A binder for this site must cover exposed hydrophobic side chains on a β-sheet while accommodating the acidic residues and backbone polar groups among them. The target is a sequence from Nocardia seriolae annotated as aspartate–tRNA ligase, possibly a single domain, and the binder is a 91-residue miniprotein. All structures and effects on binding are computed, and none has been tested by experiment.

Target: MVIHSPEVGDIEGLKRFNTALRTAFPDWHSTLEELVAEADRVAERWTGHGTQHGEFQGIPAAGRAVAVPGVVFYRVRDGRITEFRGSFDVFSLLGQLGALPVPAQ

Starting binder: MKKFIEELKKIFKKHPKKLPPEAVAILSIVVMHFKNQNGIDEKELEKAYEKLIKELKKAKTSEEKIKILEKFLEKYGGDDDDDFDPGGFIF

Computed backbone of the complex, before any changes:
């Protein structure tokens, strides 16, 4: 599986990021907002949810709940995921954790 | 999970005699998330997935495909209050 996400770099970076995320947000989960499939590609838009109970990316925990939008594109070959390209709204996450201003609605 | 299953059912209804690549792609993502659950026997799940694909390819009606899918999900899909989530960088 090839990872094409700038935030994580490769499969090992994705595993490290997921571990850090679950450590800081033990209740982390996502809801699927939209799903599109065509041929061997799937795209999804999701919202990640969690409450910060541990330090994350240098930000100390203040017990804040977050709802972070993101997207991912998959490519599937021979019944296996061969490509993963994800992105999420880092600016929204940081703002909700109190590290940056919350975007206007 | 519900949106993945709804999309699979729509595809099965559009293509009752075939298993199009979109369906295989969605199923692969669903199985990946089952592999990431605690207590999953990955070897058993891989065998069940191969059987699922073979049965779906043999099925000639949308109703057969939906029954095959639901049987698979009954074993691996968990209960309704687990909001199965493939998108949150979860592997």
């Amino acid at each position: 599986m090839v990872i094409h996400s700038p935030e994580v770099g490769d499969i090992e970076g994705l595993k490290r990021f997921n571990t850090a995320l679950r450590t800081a947000f033990p209740d982390w989960h996502s809801t699927l907002e939209e799903l599109v499939a065509e041929a061997d590609r799937v795209a999804e838009r999701w919202t990640g949810h969690g409450t910060q109970h541990g330090e994350f990316q240098g930000i100390p925990a203040a017990g804040r709940a977050v709802a972070v939008p993101g997207v991912v594109f998959y490519r599937v070959r021979d019944g296996r995921i061969t490509e993963f390209r994800g992105s999420f709204d880092v600016f929204s996450l940081l703002g909700q954790l109190g590290a940056l201003p919350v975007p206007a609605q | 999970m519900k949106k993945f299953i709804e999309e699979l059912k729509k595809i099965f209804k559009k293509h009752p005699k075939k298993l199009p690549p979109e369906a295989v792609a969605i199923l692969s993502i669903v199985v990946m998330h089952f592999k990431n659950q605690n207590g999953i026997d990955e070897k058993e799940l891989e065998k069940a997935y191969e059987k699922l694909i073979k049965e779906l390819k043999k099925a000639k009606t949308s109703e057969e495909k939906i029954k095959i899918l639901e049987k698979f999900l009954e074993k691996y899909g968990g209960d309704d209050d687990d909001d199965f989530d493939p998108g949150g960088f979860i592997f």

Each round mutates the reference, the best design so far. Residues belong to the binder unless marked as the target's.

## Round 1

Phe91Gln replaces the terminal residue, which grazes target Leu14 and Asn18. The predicted effect on binding is neutral, and the reference stays. Gln91 finds no lasting contact, but the ring apparently contributes little in this pose.

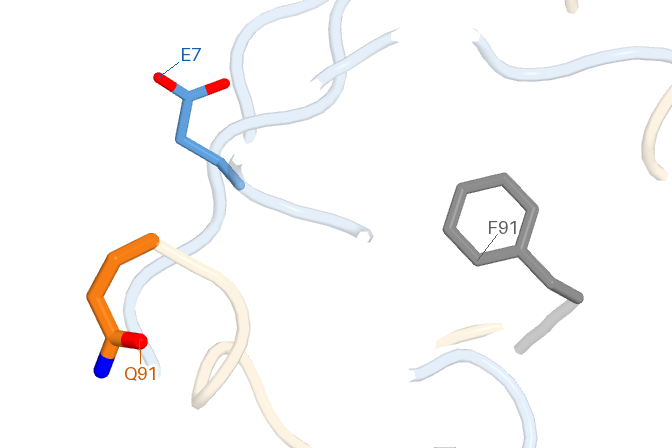
Phe91Gln near target Glu7, with the old binder overlaid on the new pose: old side chain gray, new one orange, target residues blue. Throughout, dashed lines are the polar contacts of just the one model drawn; the description keeps to bonds found in a majority of the models.

## Round 2

Lys3Asn/Glu22Tyr/Met32Leu/Phe91Met alters Lys3, against target Leu32 and Glu33; Glu22, along target Ala37 to Ala39; Met32, on target Ile81; and the loosely held Phe91. The variant is predicted to lose much of its affinity. No reliable pose emerges, so the loss cannot be assigned to one mutation.

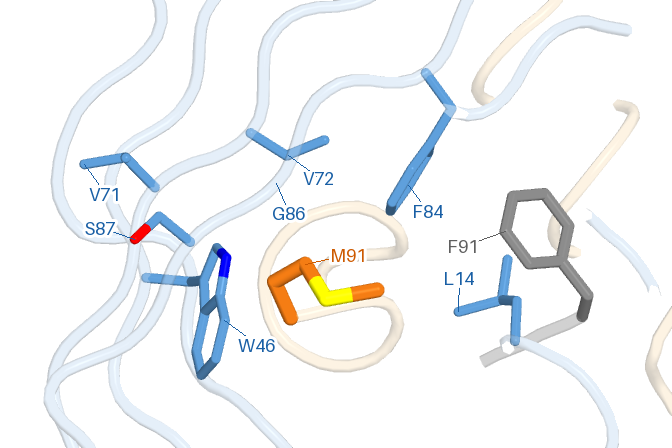
Phe91Met overlaid on the earlier pose, near target Leu14, Trp46 and Phe84.

## Round 3

In Val24Thr/Ala25Leu/Ile90Asp/Phe91Trp, only Ala25 starts with firm contacts, to target Asp40 and Val76. If these mutations are introduced, the predicted verdict is severe impairment. The complex cannot be modeled with confidence. Leucine may crowd the space alanine fills, though the other mutations could also matter.

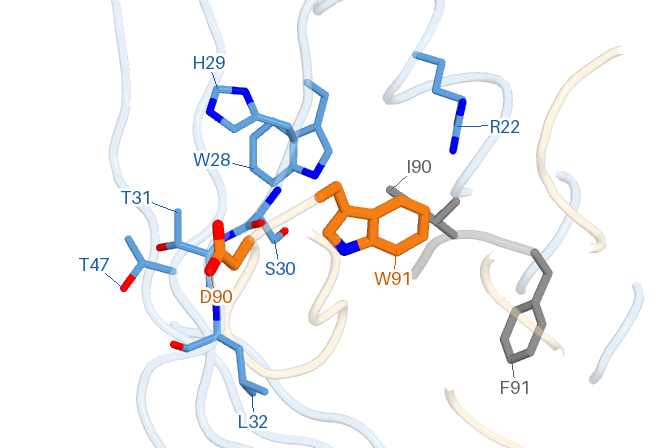
Phe91Trp and Ile90Asp overlaid on the earlier pose, near target Arg22, Trp28 and Ser30.

## Round 4

Ala25Gly/Ser28Gly/Asp83Tyr/Phe91His changes two helix 2 residues that rest on target Val76, and two tail residues that only brush the target. Ser28 also hydrogen-bonds to the target's Gly79 backbone. In summary, this is a predicted setback. The pose is uncertain, but two glycines could both remove packing surface and loosen the helix.

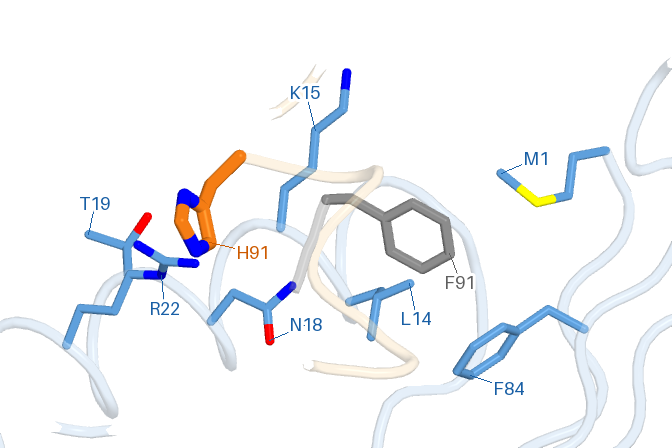
Phe91His overlaid on the earlier pose, near target Leu14, Asn18 and Phe84.

## Round 5

Ile29Val/Met32Phe acts on helix 2, where Ile29 touches target Val42, Tyr74 and Ile81, and Met32 touches Ile81 alone. Here the pair raises predicted binding and becomes the reference.

Val29 keeps target Val42 and Tyr74, while Phe32 spans target Met1, Tyr74 and Ile81. A smaller residue beside a broad ring may fit this hydrophobic patch better, though neither mutation is tested alone. His33 gains a hydrogen bond to target Glu44, and Tyr49 gains one to the target's Gly79 backbone. Lys35, however, comes near the like charge of target Arg80.

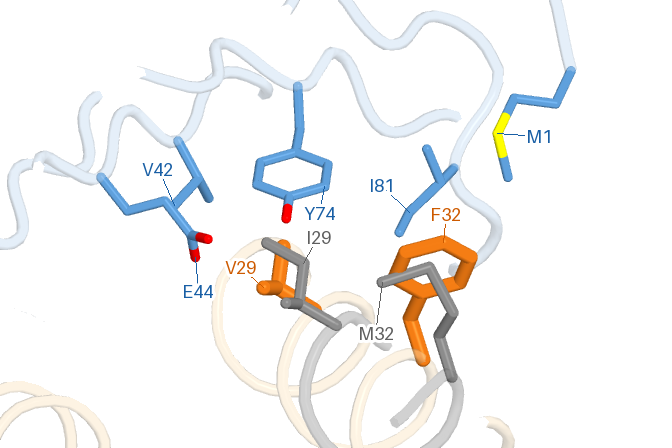
Ile29Val and Met32Phe among target Met1, Val42, Tyr74 and Ile81.

## Round 6

Tyr49Ile/Gly88Pro replaces a tyrosine that lies against and hydrogen-bonds to target Gly79, and a glycine with no stable partner. The computed effect on binding is unfavorable. Pro88 reaches target Trp28, but Ile49 loses contact, and the bond from His33 to target Glu44 disappears. Those polar losses may outweigh the new packing.

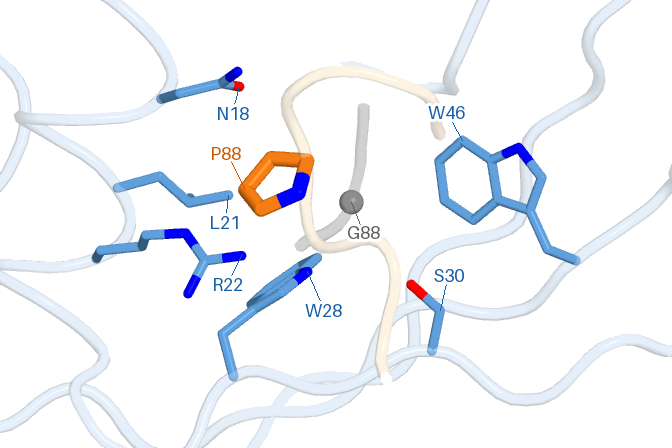
Gly88Pro near target Arg22, Trp28 and Trp46.

## Round 7

Glu22Pro/Ile26Leu/Pro86Asn/Ile90His changes Glu22, which touches target Ala37 and Glu38 and shares a backbone hydrogen bond with target Ala39. Ile26 rests on target Ala37, and the two tail residues make only glancing contact. The variant is expected to gain affinity, and all four mutations are carried forward.

Leu26 covers target Leu35, Ala37 and Val42. Pro22 gives up the backbone bond but sits on target Ala37 and Ala39, while Asn86 and His90 have no steady partners. Wider hydrophobic coverage is a plausible reason, as is proline's suitability for the start of a helix, but the contributions cannot be separated.

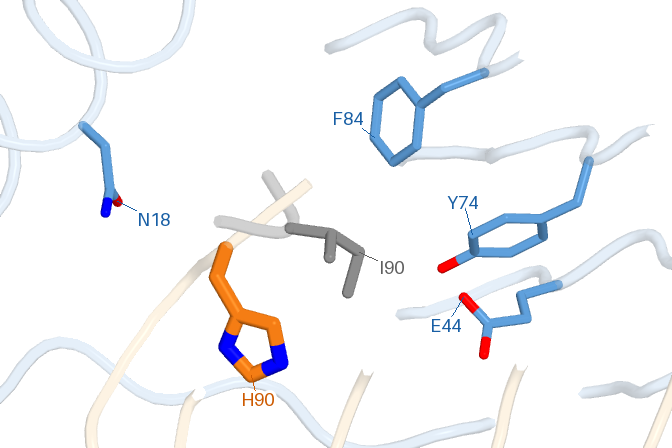
Ile90His near target Asn18, Glu44, Tyr74 and Phe84.

## Round 8

Lys3Asn/Ser28Phe/Phe32Trp/Phe91Leu alters four contacting residues. Lys3 lies on target Leu32, Glu33 and Leu35, Ser28 on target Val76, and Phe32 on the patch around target Tyr74. Phe91 now nestles among target Leu14, Trp46 and Phe88. With these mutations, the modeled verdict is heavy impairment. No dependable pose remains; the larger rings at 28 and 32 may not fit against the sheet.

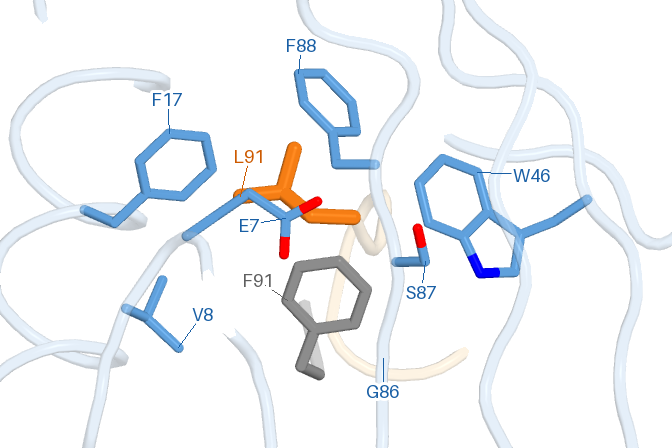
Phe91Leu overlaid on the earlier pose, near target Phe17, Trp46 and Phe88.

## Round 9

His33Val replaces the histidine that hydrogen-bonds to target Glu44. The prediction amounts to a setback. Val33 makes no stable contact, and Lys3 loses several of its own. Valine cannot donate a side-chain hydrogen bond, so this single mutation suggests that the target carboxylate benefits from a polar partner.

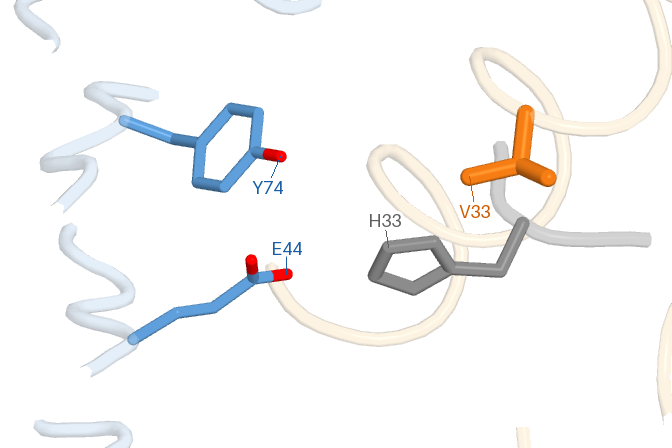
His33Val beside target Glu44 and Tyr74.

## Round 10

Ala25Trp changes the residue resting on target Asp40 and Val76. Here predicted binding falls sharply. The binder has no trustworthy placement, probably because an indole cannot fit where a methyl group lets the helix approach closely. Crowding would also fit the result with leucine in round 3.

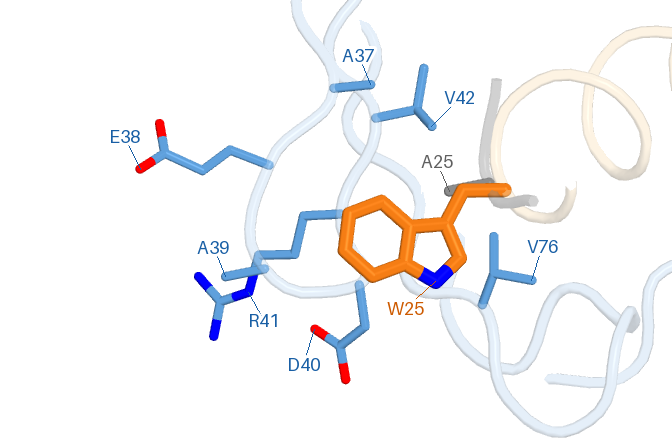
Ala25Trp among target Ala37, Asp40, Val42 and Val76.

## Round 11

Leu26Ala/Val29Asp replaces residues that together cover target Leu35, Ala37, Val42 and Tyr74. The computed effect is strongly unfavorable. The pose shifts, and Ala26 merely grazes target Glu44. Asp29 hydrogen-bonds to target Tyr74 but sits near that same glutamate. Lost hydrophobic packing and charge repulsion probably both contribute.

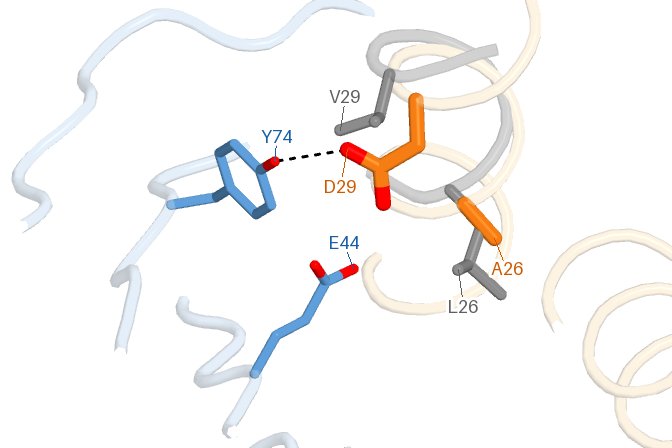
Val29Asp and Leu26Ala near target Glu44 and Tyr74, with the old binder overlaid on the new pose.

## Round 12

Pro22Leu/Ser28Met changes the proline on target Ala37 and Ala39, and the serine that touches target Val76 and bonds to the target's Gly79 backbone. The variant is predicted to lose substantial affinity. Its pose is unresolved. Methionine is longer than serine and lacks the hydroxyl, which may suit this loop poorly, but Leu22 could share the blame.

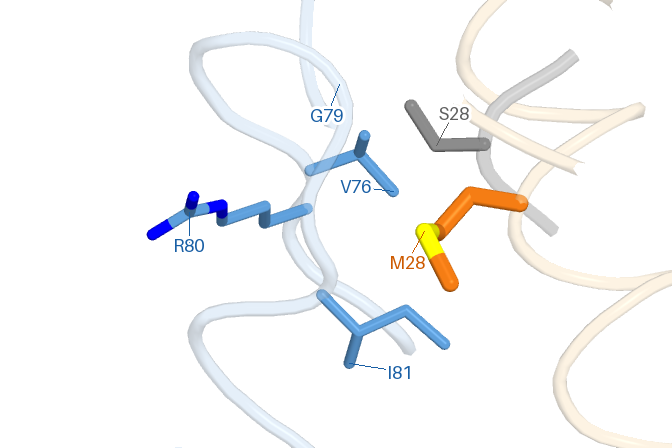
Ser28Met near target Val76, Gly79 and Ile81.

## Round 13

Pro22Glu/Ser28Ala/Val29Ile/His33Phe restores two starting residues, at positions touching target Ala37/Ala39 and Val42/Tyr74. It also replaces the partners of target Gly79 and Glu44. If it is introduced, the expected verdict is impairment.

Glu22 regains its backbone bond to target Ala39, and Ile29 again reaches target Ile81. Ala28 keeps target Val76 and Phe33 skims target Tyr74, but neither retains its predecessor's hydrogen bond. Those losses may explain the decline, in line with round 9.

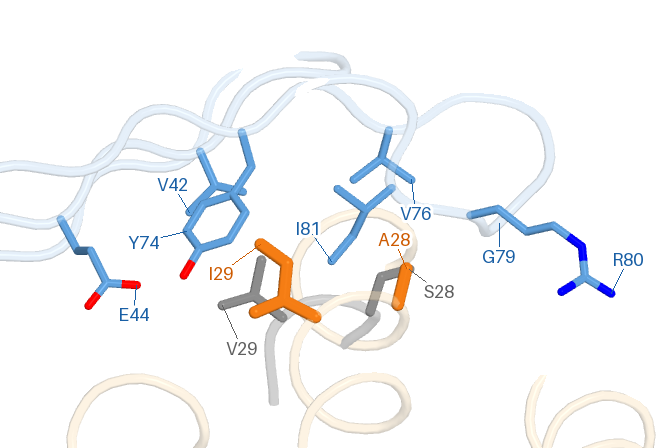
Val29Ile and Ser28Ala near target Val42, Tyr74, Val76 and Gly79.

## Round 14

Gly88Ser changes a tail residue that now brushes target Arg22, Trp28 and Ser30. Overall, the change is predicted to be neutral, and it is not kept. Ser88 forms a backbone hydrogen bond to target Asn18, and Phe84 settles on target Leu32, yet these contacts bring no clear computed benefit.

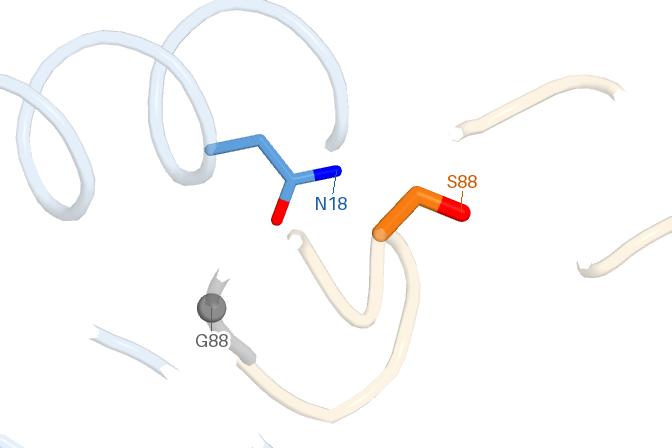
Gly88Ser beside target Asn18, with the old binder overlaid on the new pose.

## Round 15

Phe4Val/Val29Trp/Asp85Trp/His90Glu replaces Phe4, on target Leu32, Leu35 and Glu44, and Val29, on target Val42 and Tyr74. Asp85 and His90 have little or no contact. Here the mutations greatly lower predicted binding.

Trp29 reaches additional residues, Trp85 pairs its backbone with target Ser30, and Glu90 forms a salt bridge with target Arg22. However, Val4 retains only target Leu35, Phe32 leaves target Tyr74, and His33 loses its hydrogen bond. The bulky Trp29 may displace its neighbors, at a cost the new contacts do not repay.

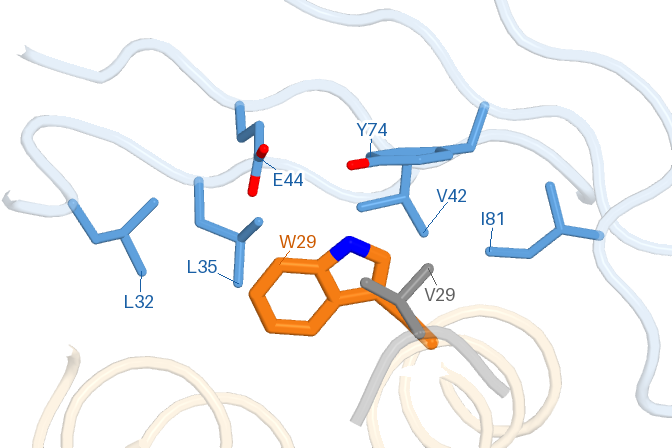
Val29Trp among target Leu35, Val42, Glu44 and Tyr74.

## Round 16

Asp83Glu lengthens a tail residue that has no steady target contact. The modeled effect is favorable, making this the reference. Glu83 packs against and hydrogen-bonds to target Thr31. Phe84 gains contact with target Leu32, and the Asp85 backbone bonds to target Arg22. The charge is unchanged, so the likely advantage is the reach of one extra methylene.

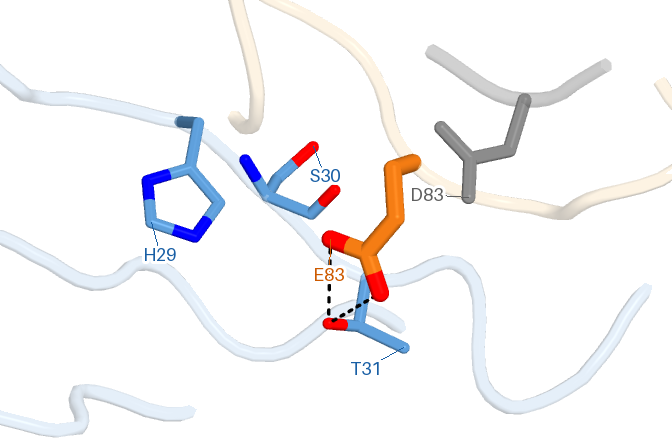
Asp83Glu beside target His29, Ser30 and Thr31.

## Round 17

Phe4Ala/Pro22Arg/Phe84Asn/His90Tyr replaces Phe4, on target Leu32 and Leu35; Pro22, on target Ala37 and Ala39; and the lightly engaged His90. It also changes Phe84, which rests on target Leu32 and pairs its backbone with target Ser30. The variant is expected to lose a great deal of affinity.

Arg22 makes a backbone bond to target Ala39, and Tyr90 touches only lightly. Ala4, Asn84 and Lys3 all lose target Leu32, and the pairing from position 84 disappears. Uncovering that leucine is a plausible cause.

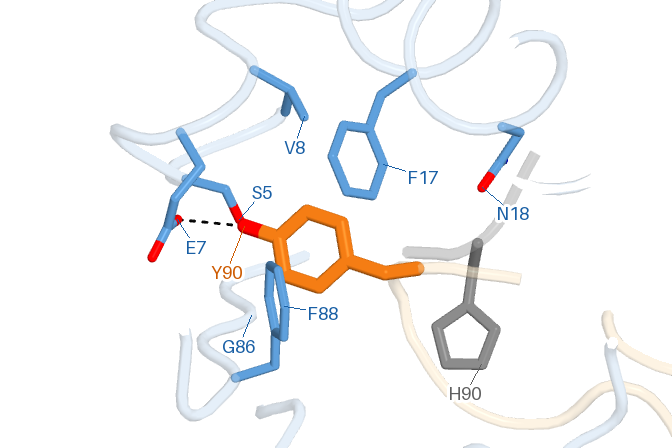
His90Tyr near target Phe17, Asn18 and Phe88, with the old binder overlaid on the new pose.

## Round 18

His33Val/Tyr49Lys changes the hydrogen-bond partners of target Glu44 and Gly79. The predicted verdict is major impairment. Lys49 preserves the bond to target Gly79, but Val33 has no lasting contact and Asp82 loses its backbone pairing with target Leu32. His33Val is already unfavorable in round 9; because the reference has since changed, the share due to Lys49 is uncertain.

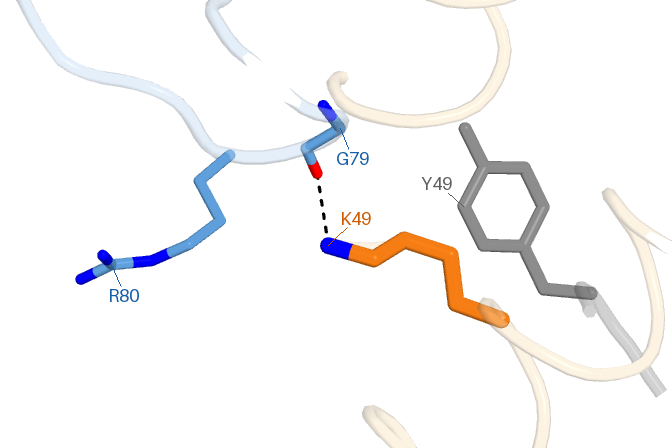
Tyr49Lys beside target Gly79 and Arg80.

## The final design

The best design comes from round 16 and combines Glu22Pro/Ile26Leu/Ile29Val/Met32Phe/Asp83Glu/Pro86Asn/Ile90His. It is predicted to bind far better than the start, with a confidently modeled interface.

Final binder: MKKFIEELKKIFKKHPKKLPPPAVALLSVVVFHFKNQNGIDEKELEKAYEKLIKELKKAKTSEEKIKILEKFLEKYGGDDDDEFDNGGFHF

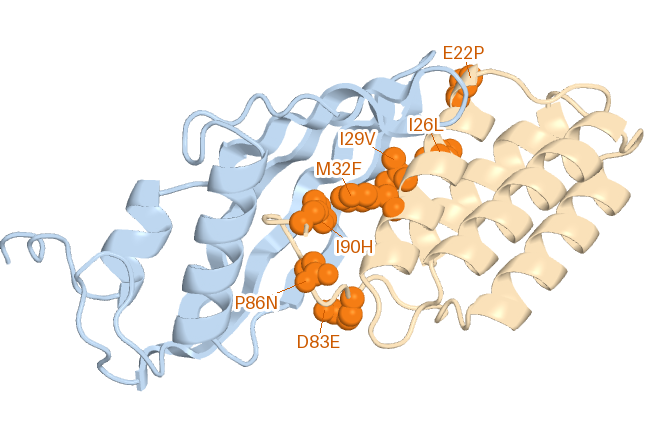
The final complex, with the target pale blue, the binder pale orange and the side chains that differ from the start as orange spheres.

## What the target wants

The predictions favor a closely fitted helix 2, with Pro22 near its start, a small Ala25 against target Val76, and hydrophobic Leu26, Val29 and Phe32 over target Leu35, Val42, Tyr74 and Ile81. Around that patch they favor hydrogen-bond donors: His33 for target Glu44, and Ser28 and Tyr49 for the target's Gly79 backbone.

At the sheet's edge, the preferred arrangement has Lys3 and the rings of Phe4 and Phe84 covering target Leu32. The backbones of residues 82 and 84 pair with the target strand, and Glu83 is long enough to reach target Thr31. Phe89 and Phe91 meet hydrophobic residues farther along, although the tail's contacts vary between models.

The models argue against bulk at 25, 28 or 29, an acid near target Glu44, a nonpolar residue at 33, and shrinking the side chains over target Leu32. Single mutations support the preferences at 25, 33 and 83; the others are inferred from combined changes and modeled contacts.